User: The target is a bacterial SCP2 domain-containing protein: MTDNSIIENRAEEVPFSYVLSELLETNVKQNPHKMKTFKSLYGVVAIDLKDIEAAVTLVFSGGKARIEQGIVGKPDIVIRTDSDKVIGLNSISIKFGLPWYFDEAGVTVLKQILSGEIKVQGMLVHPVILTKLTKIMSVM

The starting antibody Fv, numbered sequentially along its heavy (HC) and light (LC) chains, is: VH: QVQLVQSGAEVKKPGSSVKVSCKASGYTFTSYDISWVRQAPGQGLEWIGGINPKRGRTNYNAKFQGRVTITVDKSTTTAYMELSSLRSEDTAVYFCARIGPEGLHYGMDVWGQGTTVTVSS VL: DIQMTQSPSSLSASVGDRVTITCKASQSIIFLVAWYQQKPGKAPKFLIYAASRLASGVPDRFSGSGSGTDFTLTISSLQPEDFATYFCQQQLPNSSTFGQGTKLEIK

Predicted starting complex, target first:
């Protein structure tokens, strides 16, 4: 892997890891505000995808990220959900530099969290990591 | 060289079952999911369900849940789709297709030739 | 449940024309769209994946674009062999939905 890549994918045996890699790289490279957020993001986020029986761990290191197979280390945040719900974060609007939860897309995500369709461990302890991740996953 | 070859046409009575086979060759069978799609005469494509051959995990379109069973036989590299309680509206061409994990995007990159199932009273 | 809506349902065009077919998803699917070509009596043929990437062996007169909910298949200069029905498909890991199809006919 060369230094030109901002996302290093080490989870190639999990096909969804390529979707995450392409989504993150595209969003970050096409939006200067998201690139700024990405450069300030440090943290470890695991995503456990129940519908495909696979997991990945995202390791953010301030302008670079690595995708590991499985839940590895001691993640700051663990998100447990289905793959379509992870893609749905893509629709969250960004207003005043923050995720906006007052439109239809944002309300839908909040309902999914409240219903348990999206389970987020570490949300209260690491709200900044979660907020920054949401901002770079959104296309807005 | 990559090929999916399906079993022949079937004529069935309402209320019976049909089991369509899909023989895969030219690739590592357990590395790619198999999906089933049907097309009624003059209609569009309708996804039925799929299977991961390595783990045997299935997923089905809710429309068919309870009437369809998708299985694989790893030793013969063959997938099967069985549809029960047949109705006249189940008359269609049934296709199997390989889901290409290469390219990351779950596209149906290789298709079988199709199996015509006719349900007549 | 994600619905895919194609337009138009049918289209008449001449050889050499530029043709555009659209597909709209009921919610964002980012770039998870494939396009297929189907001729009567034949299995569908894989054309486009990831909204814009050409499948192997597909002529470069075919192109795809879009992200989020709105997607487009374009044929830049229509050839006689391009008269067929075209389908978009959303490609989530555990579900799939096809658009209803667009029949492209010779004018």
């Amino acid at each position: 892997m060369t230094d030109n890549s901002i996302i290093e994918n080490r989870a190639e045996e999990v096909p969804f890891s390529y979707v995450l890699s392409e989504l993150l790289e595209t969003n970050v490279k096409q939006n200067p505000h998201k690139m700024k957020t990405f450069k300030s993001l440090y943290g470890v986020v695991a995503i456990d995808l129940k519908d495909i029986e696979a997991a990945v761990t995202l390791v953010f290191s301030g302008g670079k990220a690595r995708i590991e197979q499985g839940i590895v280390g001691k993640p700051d945040i663990v998100i447990r959900t289905d793959s379509d719900k992870v893609i749905g974060l893509n629709s969250i609007s960004i207003k005043f530099g923050l995720p906006w939860y007052f439109d239809e897309a944002g309300v839908t995500v909040l309902k999914q969290i409240l219903s348990g369709e999206i389970k987020v461990q570490g949300m209260l302890v690491h709200p900044v990591i979660l907020t920054k991740l949401t901002k770079i996953m959104s296309v807005m | 060289q990559v090929q999916l070859v399906q079993s022949g046409a079937e004529v069935k009575k309402p209320g019976s079952s049909v089991k369509v086979s899909c023989k895969a060759s030219g690739y590592t069978f357990t590395s790619y999911d198999i999906s089933w799609v049907r097309q009624a005469p003059g209609q569009g494509l309708e996804w039925i369900g799929g299977i991961n051959p390595k783990r045997g995990r299935t997923n089905y379109n809710a429309k068919f849940q309870g009437r369809v069973t998708i299985t694989v036989d790893k030793s013969t590299t063959t997938a099967y789709m069985e549809l029960s309680s047949l109705r006249s509206e189940d008359t269609a061409v049934y296709f199997c297709a390989r889901i290409g994990p290469e390219g990351l995007h779950y596209g149906m990159d290789v298709w079988g030739q199709g199996t015509t199932v006719t349900v007549s009273s | 449940d994600i619905q895919m809506t194609q337009s138009p349902s049918s289209l008449s065009a001449s050889v050499g024309d530029r043709v555009t077919i659209t597909c709209k998803a009921s919610q964002s699917i980012i770039f998870l769209v494939a396009w297929y070509q189907q001729k009567p009596g034949k299995a569908p043929k894989f054309l486009i994946y990831a909204a814009s990437r050409l499948a192997s062996g597909v002529p470069d007169r075919f192109s795809g674009s879009g992200s989020g909910t709105d997607f487009t298949l374009t044929i830049s200069s229509l050839q006689p062999e391009d008269f067929a029905t075209y389908f978009c498909q959303q490609q989530l890991p555990n579900s799939s939905t096809f658009g209803q199809g667009t029949k492209l006919e010779i004018k």

Model: All structures and outcomes here are computed predictions, with no experimental confirmation.

User: Explain what LC N94->Q does to binding.

Model: It greatly impairs predicted binding. LC N94 rests against target D51 and hydrogen bonds to its side chain and backbone. The mutant cannot be placed reliably, but glutamine may be too long for that arrangement. The starting design remains the template.

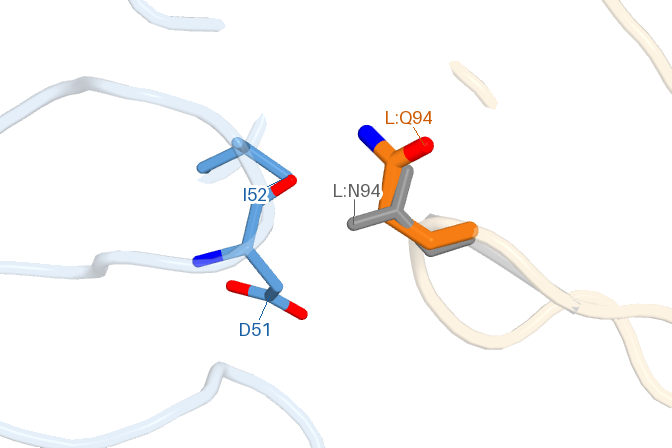
LC N94->Q is overlaid on the template's pose near target D51 and I52, with the old side chain gray, the new orange and the target blue. Each close-up shows one of several predicted models, with close polar atoms joined by dashes; some don't hold up in repeat predictions, and the text doesn't count them.

User: Does the mutant with HC D33->S, LC I30->L and LC R53->K enhance binding?

Model: No, it reduces predicted binding. In the template, LC I30 nestles against target L23, I87 and N90, LC R53 forms a salt bridge with target E22, and HC D33 makes no lasting contact. The mutant's pose is uncertain, and no single substitution can be blamed.

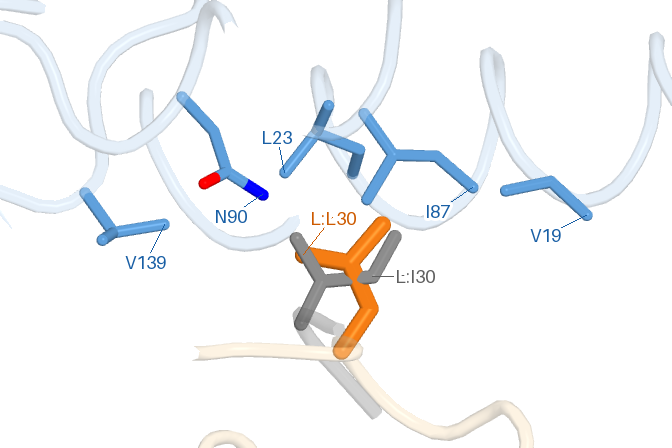
LC I30->L is shown among target V19, L23, I87, N90 and V139.

User: Tell me whether HC Y106->F, LC L32->H and LC R53->N together improve affinity.

Model: No, predicted affinity drops sharply, and no dependable pose emerges. Polar histidine may suit target V19 and I87 less well than LC L32 does, and neutral asparagine cannot keep the salt bridge to target E22. HC Y106 only grazes target P15 and F16 in the template.

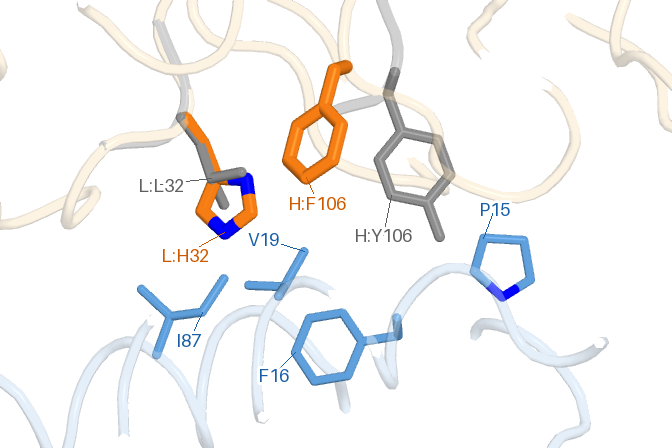
HC Y106->F and LC L32->H are overlaid on the template's pose near target P15, F16, V19 and I87.

User: Is combining HC E102->G, HC G103->P and LC N94->S likely to hurt the interaction?

Model: No, it is predicted to help. HC P103 meets target Y18, a contact glycine lacks, and HC L104 now reaches target E22. LC S94 keeps a hydrogen bond to target D51, though not to its backbone, while HC position 102 stays unengaged. Proline may also steady the loop, but the contributions cannot be separated. All three enter the template.

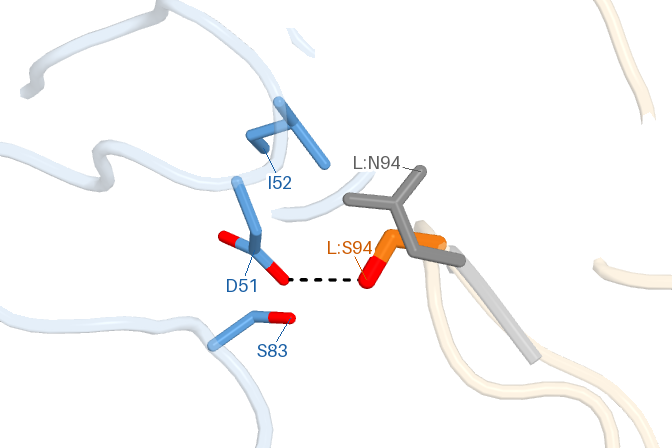
LC N94->S is shown beside target D51, I52 and S83.

User: What do HC P103->W, LC L92->W and LC S94->L do to binding?

Model: They severely impair modelled binding and leave the pose unresolved. In the template, HC P103 lies against target Y18, LC L92 brushes target D84 and I87, and LC S94 hydrogen bonds to target D51. The tryptophans may crowd the interface, and leucine has no hydroxyl to offer.

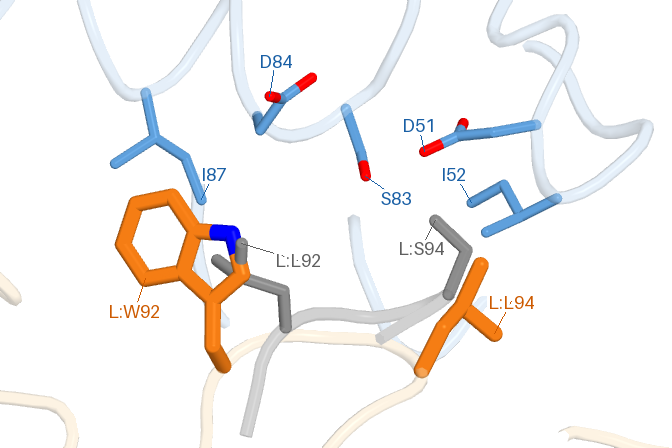
LC L92->W and LC S94->L appear with target D51, I52, S83, D84 and I87.

User: Does HC G102->S with LC P93->G enhance binding?

Model: No, predicted binding falls steeply, with no trustworthy pose. HC G102 has no stable contact to lose, whereas LC P93 sits against target F16 and S83. Glycine removes that ring and may loosen the loop.

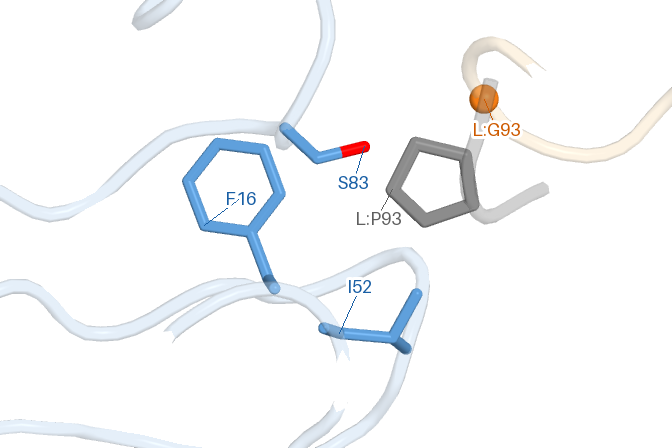
LC P93->G is shown near target F16, I52 and S83.

User: Does affinity improve with HC R57->Y and HC Y106->P?

Model: No, computed affinity drops heavily. HC R57 lies along target D51 and E53, while uncharged tyrosine only skims E53. Proline loses HC Y106's packing against target P15 and V19 and its hydrogen bond to the F16 backbone. Either loss could matter.

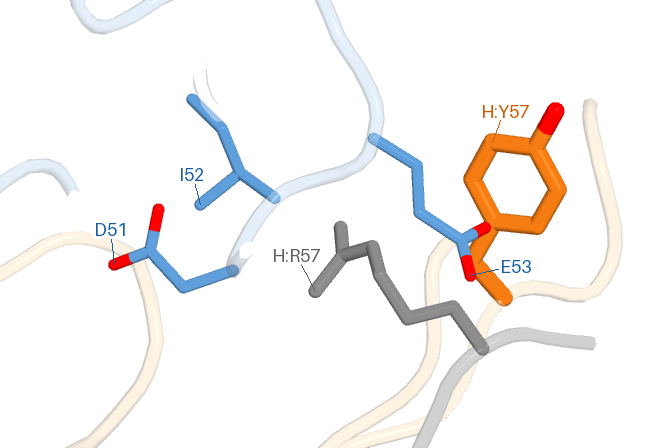
HC R57->Y appears beside target D51, I52 and E53.

User: Are HC L104->K and LC R53->K likely to hurt the interaction?

Model: No, they are expected to help greatly. HC K104 keeps leucine's contact with target Y18 and turns packing against target E22 into a salt bridge, while LC K53 preserves its own bridge to E22. HC Y106 also hydrogen bonds to E22, and HC H105 replaces it against target P15. Better pairing of that acid may explain the gain. Both join the template.

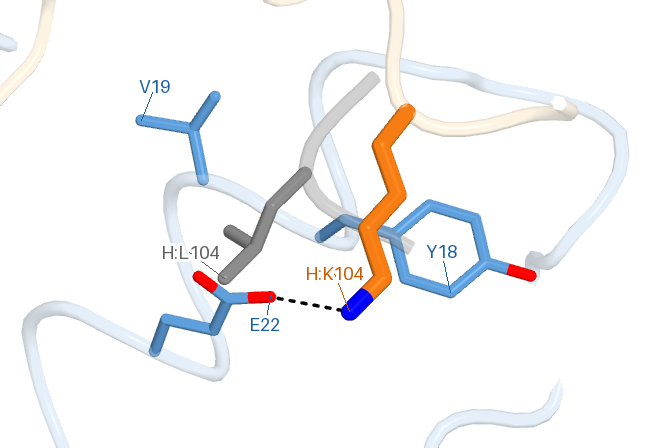
HC L104->K is shown with target Y18, V19 and E22.

User: Explain what HC H105->F and HC G107->S do to binding.

Model: They leave predicted binding about unchanged, so the template stays. HC F105 trades histidine's contact with target P15 for Y18, V19 and E22, and HC Y106 switches its hydrogen bond from target E22 to the F16 backbone. HC K104 loses its packing and salt bridge, perhaps offsetting the gains. HC position 107 has no steady contact either way.

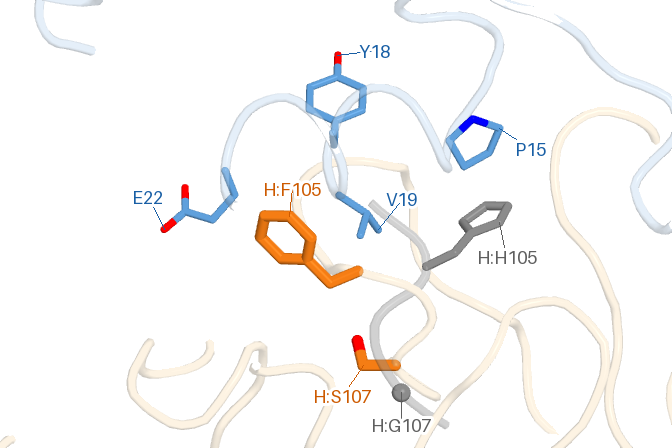
HC H105->F and HC G107->S appear with target P15, Y18, V19 and E22.

User: Does the mutant with HC K104->L, HC H105->F and HC G107->S enhance binding?

Model: Yes, it enhances predicted binding and becomes the template. HC F105 again covers target Y18, V19 and E22, and HC Y106 bonds to the target F16 backbone. Only HC L104 distinguishes this from the previous mutant, yet it makes no steady contact. Possibly lysine becomes a liability once it loses its acidic partner.

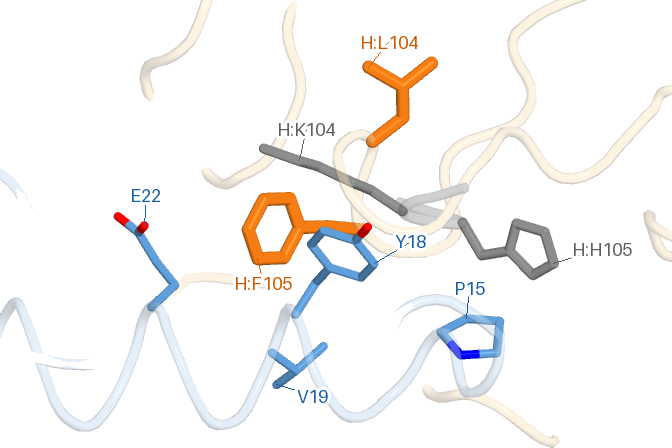
HC H105->F and HC K104->L appear with target P15, Y18, V19 and E22.

User: Tell me whether LC S28->Q improves affinity.

Model: Yes, predicted affinity improves. Serine hydrogen bonds to target N90, whereas glutamine bonds to target S91 and the I87 backbone and touches target V139, as LC I30 now does too. Its longer reach probably suits this patch, and it joins the template.

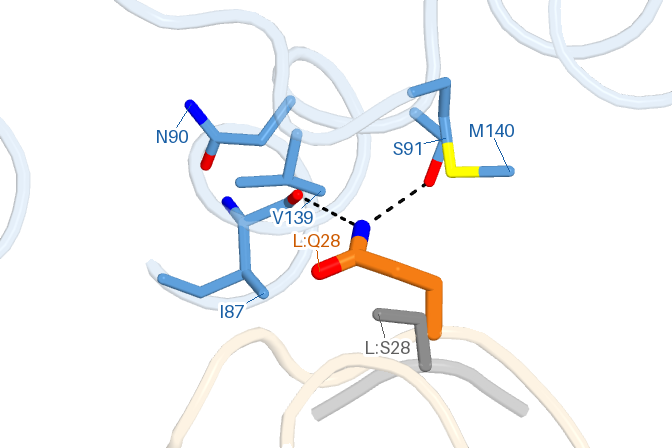
LC S28->Q is shown among target I87, N90, S91, V139 and M140.

User: Is LC S95->K likely to hurt the interaction?

Model: No, the modelled interaction stays about the same. Lysine forms a salt bridge with target D84 where serine has no steady partner, and LC Q28 reaches target M140, but HC R57 loses its packing against target D51. The bridge may only repay the cost of shedding water. The template keeps serine.

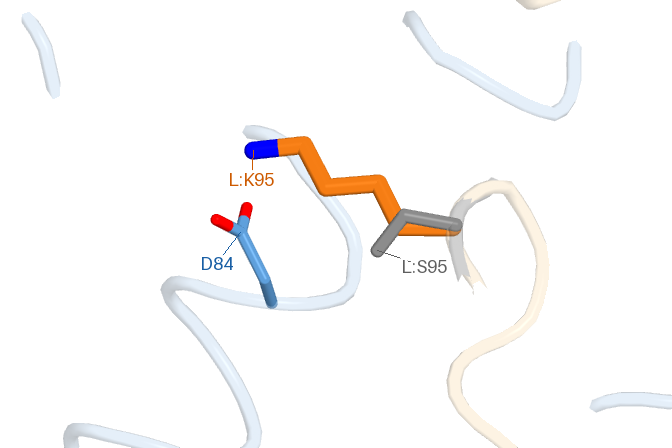
LC S95->K appears beside target D84.

User: What do HC R57->T, LC F31->Y and LC S94->L do to binding?

Model: They strongly impair predicted binding. Threonine gives up HC R57's salt bridge to target E53 and hydrogen bond to the D51 backbone. LC L94 touches target D51 and I52 but lacks serine's hydrogen bond. LC Y31 stays against target E22 and L23 and adds bonds to the V19 and L23 backbones, apparently without making up for those losses.

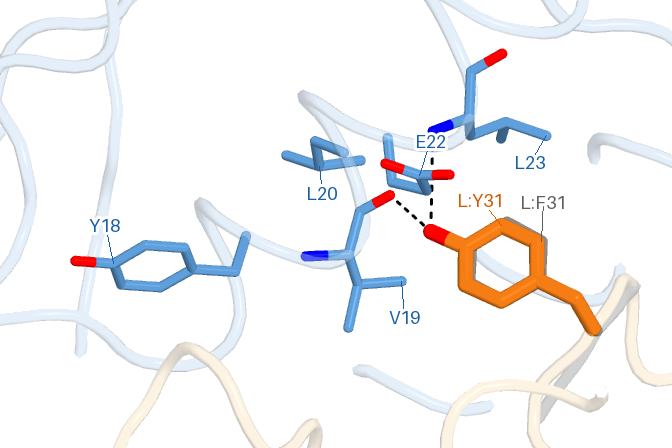
LC F31->Y is shown with target Y18, V19, L20, E22 and L23.

User: Does LC P93->G alone enhance binding?

Model: No, it greatly reduces predicted binding. Proline's packing against target F16 and S83 gives way to glancing contact with I52 and S83. HC R55 also loses its salt bridge to target E53, and HC R57 its bond to the target D51 backbone, suggesting that this proline helps seat both chains.

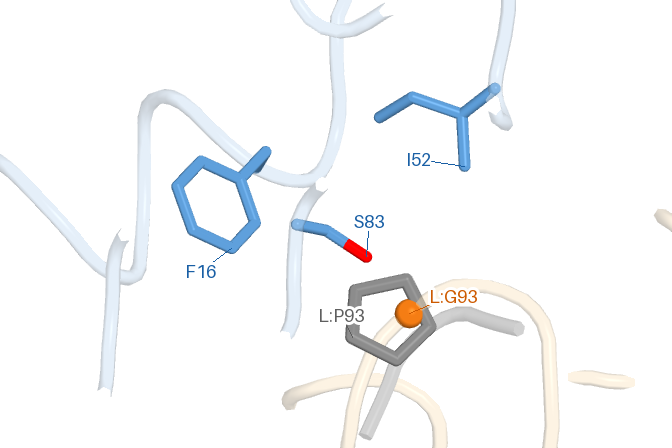
LC P93->G appears with target F16, I52 and S83.

User: Does affinity improve with HC R57->K, LC F31->W and LC P93->G?

Model: No, computed affinity drops sharply. HC K57 keeps the bridge to target E53 but loses D51, while LC W31 adds target V19 to its contacts. LC G93 again loses target F16, and given its effect alone, it could account for the decline.

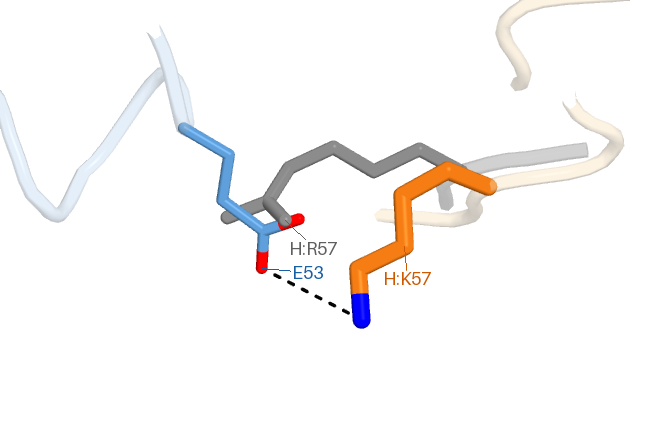
HC R57->K is shown near target E53, with the template overlaid on the mutant's pose.

User: Are HC P103->S, LC Q28->S and LC S94->N likely to hurt the interaction?

Model: Yes, they are predicted to hurt it. LC S28 merely brushes target S91, losing glutamine's hydrogen bonds, and both it and LC I30 lose target V139. HC S103 still meets target Y18, and LC N94 hydrogen bonds to target D51, so LC Q28->S is a plausible but unproven cause.

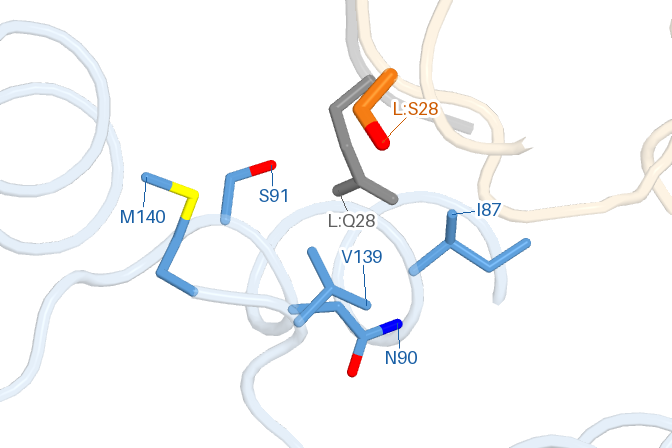
LC Q28->S is shown among target I87, N90, S91, V139 and M140.

User: Which design is best overall?

Model: The template established by LC S28->Q ranks highest: VH: QVQLVQSGAEVKKPGSSVKVSCKASGYTFTSYDISWVRQAPGQGLEWIGGINPKRGRTNYNAKFQGRVTITVDKSTTTAYMELSSLRSEDTAVYFCARIGPGPLFYSMDVWGQGTTVTVSS VL: DIQMTQSPSSLSASVGDRVTITCKASQQIIFLVAWYQQKPGKAPKFLIYAASKLASGVPDRFSGSGSGTDFTLTISSLQPEDFATYFCQQQLPSSSTFGQGTKLEIK

It carries HC E102->G, G103->P, H105->F and G107->S, plus LC S28->Q, R53->K and N94->S. Its predicted binding is far better than the starting design's, and its interface is modelled with confidence.

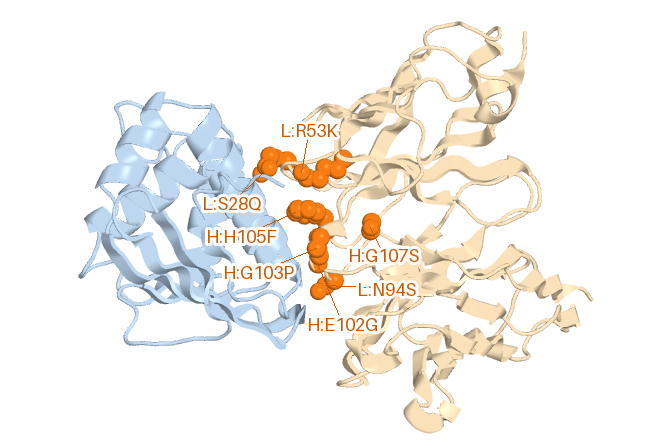
The whole complex shows the target in pale blue and the binder in pale orange, with side chains that differ from the start as orange spheres.

User: What does this target want from a binder?

Model: The predictions favor rings at HC P103, F105 and Y106 against the target helix bearing P15, F16, Y18 and V19, with hydrophobic LC I30, F31, L32 and L92 covering target V19, L23 and I87. They favor positive partners for the acids: HC R55 and R57 for target E53, and LC K53 for target E22.

Single substitutions give the clearest support to proline at LC 93, against target F16 and S83, and a long polar glutamine at LC 28, reaching target S91. LC 94 appears to need a small hydrogen bond donor for target D51.

The predictions disfavor glycine at LC 93 and glutamine at LC 94. Less certainly, because these come in combination, they argue against leucine at LC 94, histidine at LC 32, tryptophan at HC 103 or LC 92, and removing HC R57's charge or HC Y106's aromatic ring.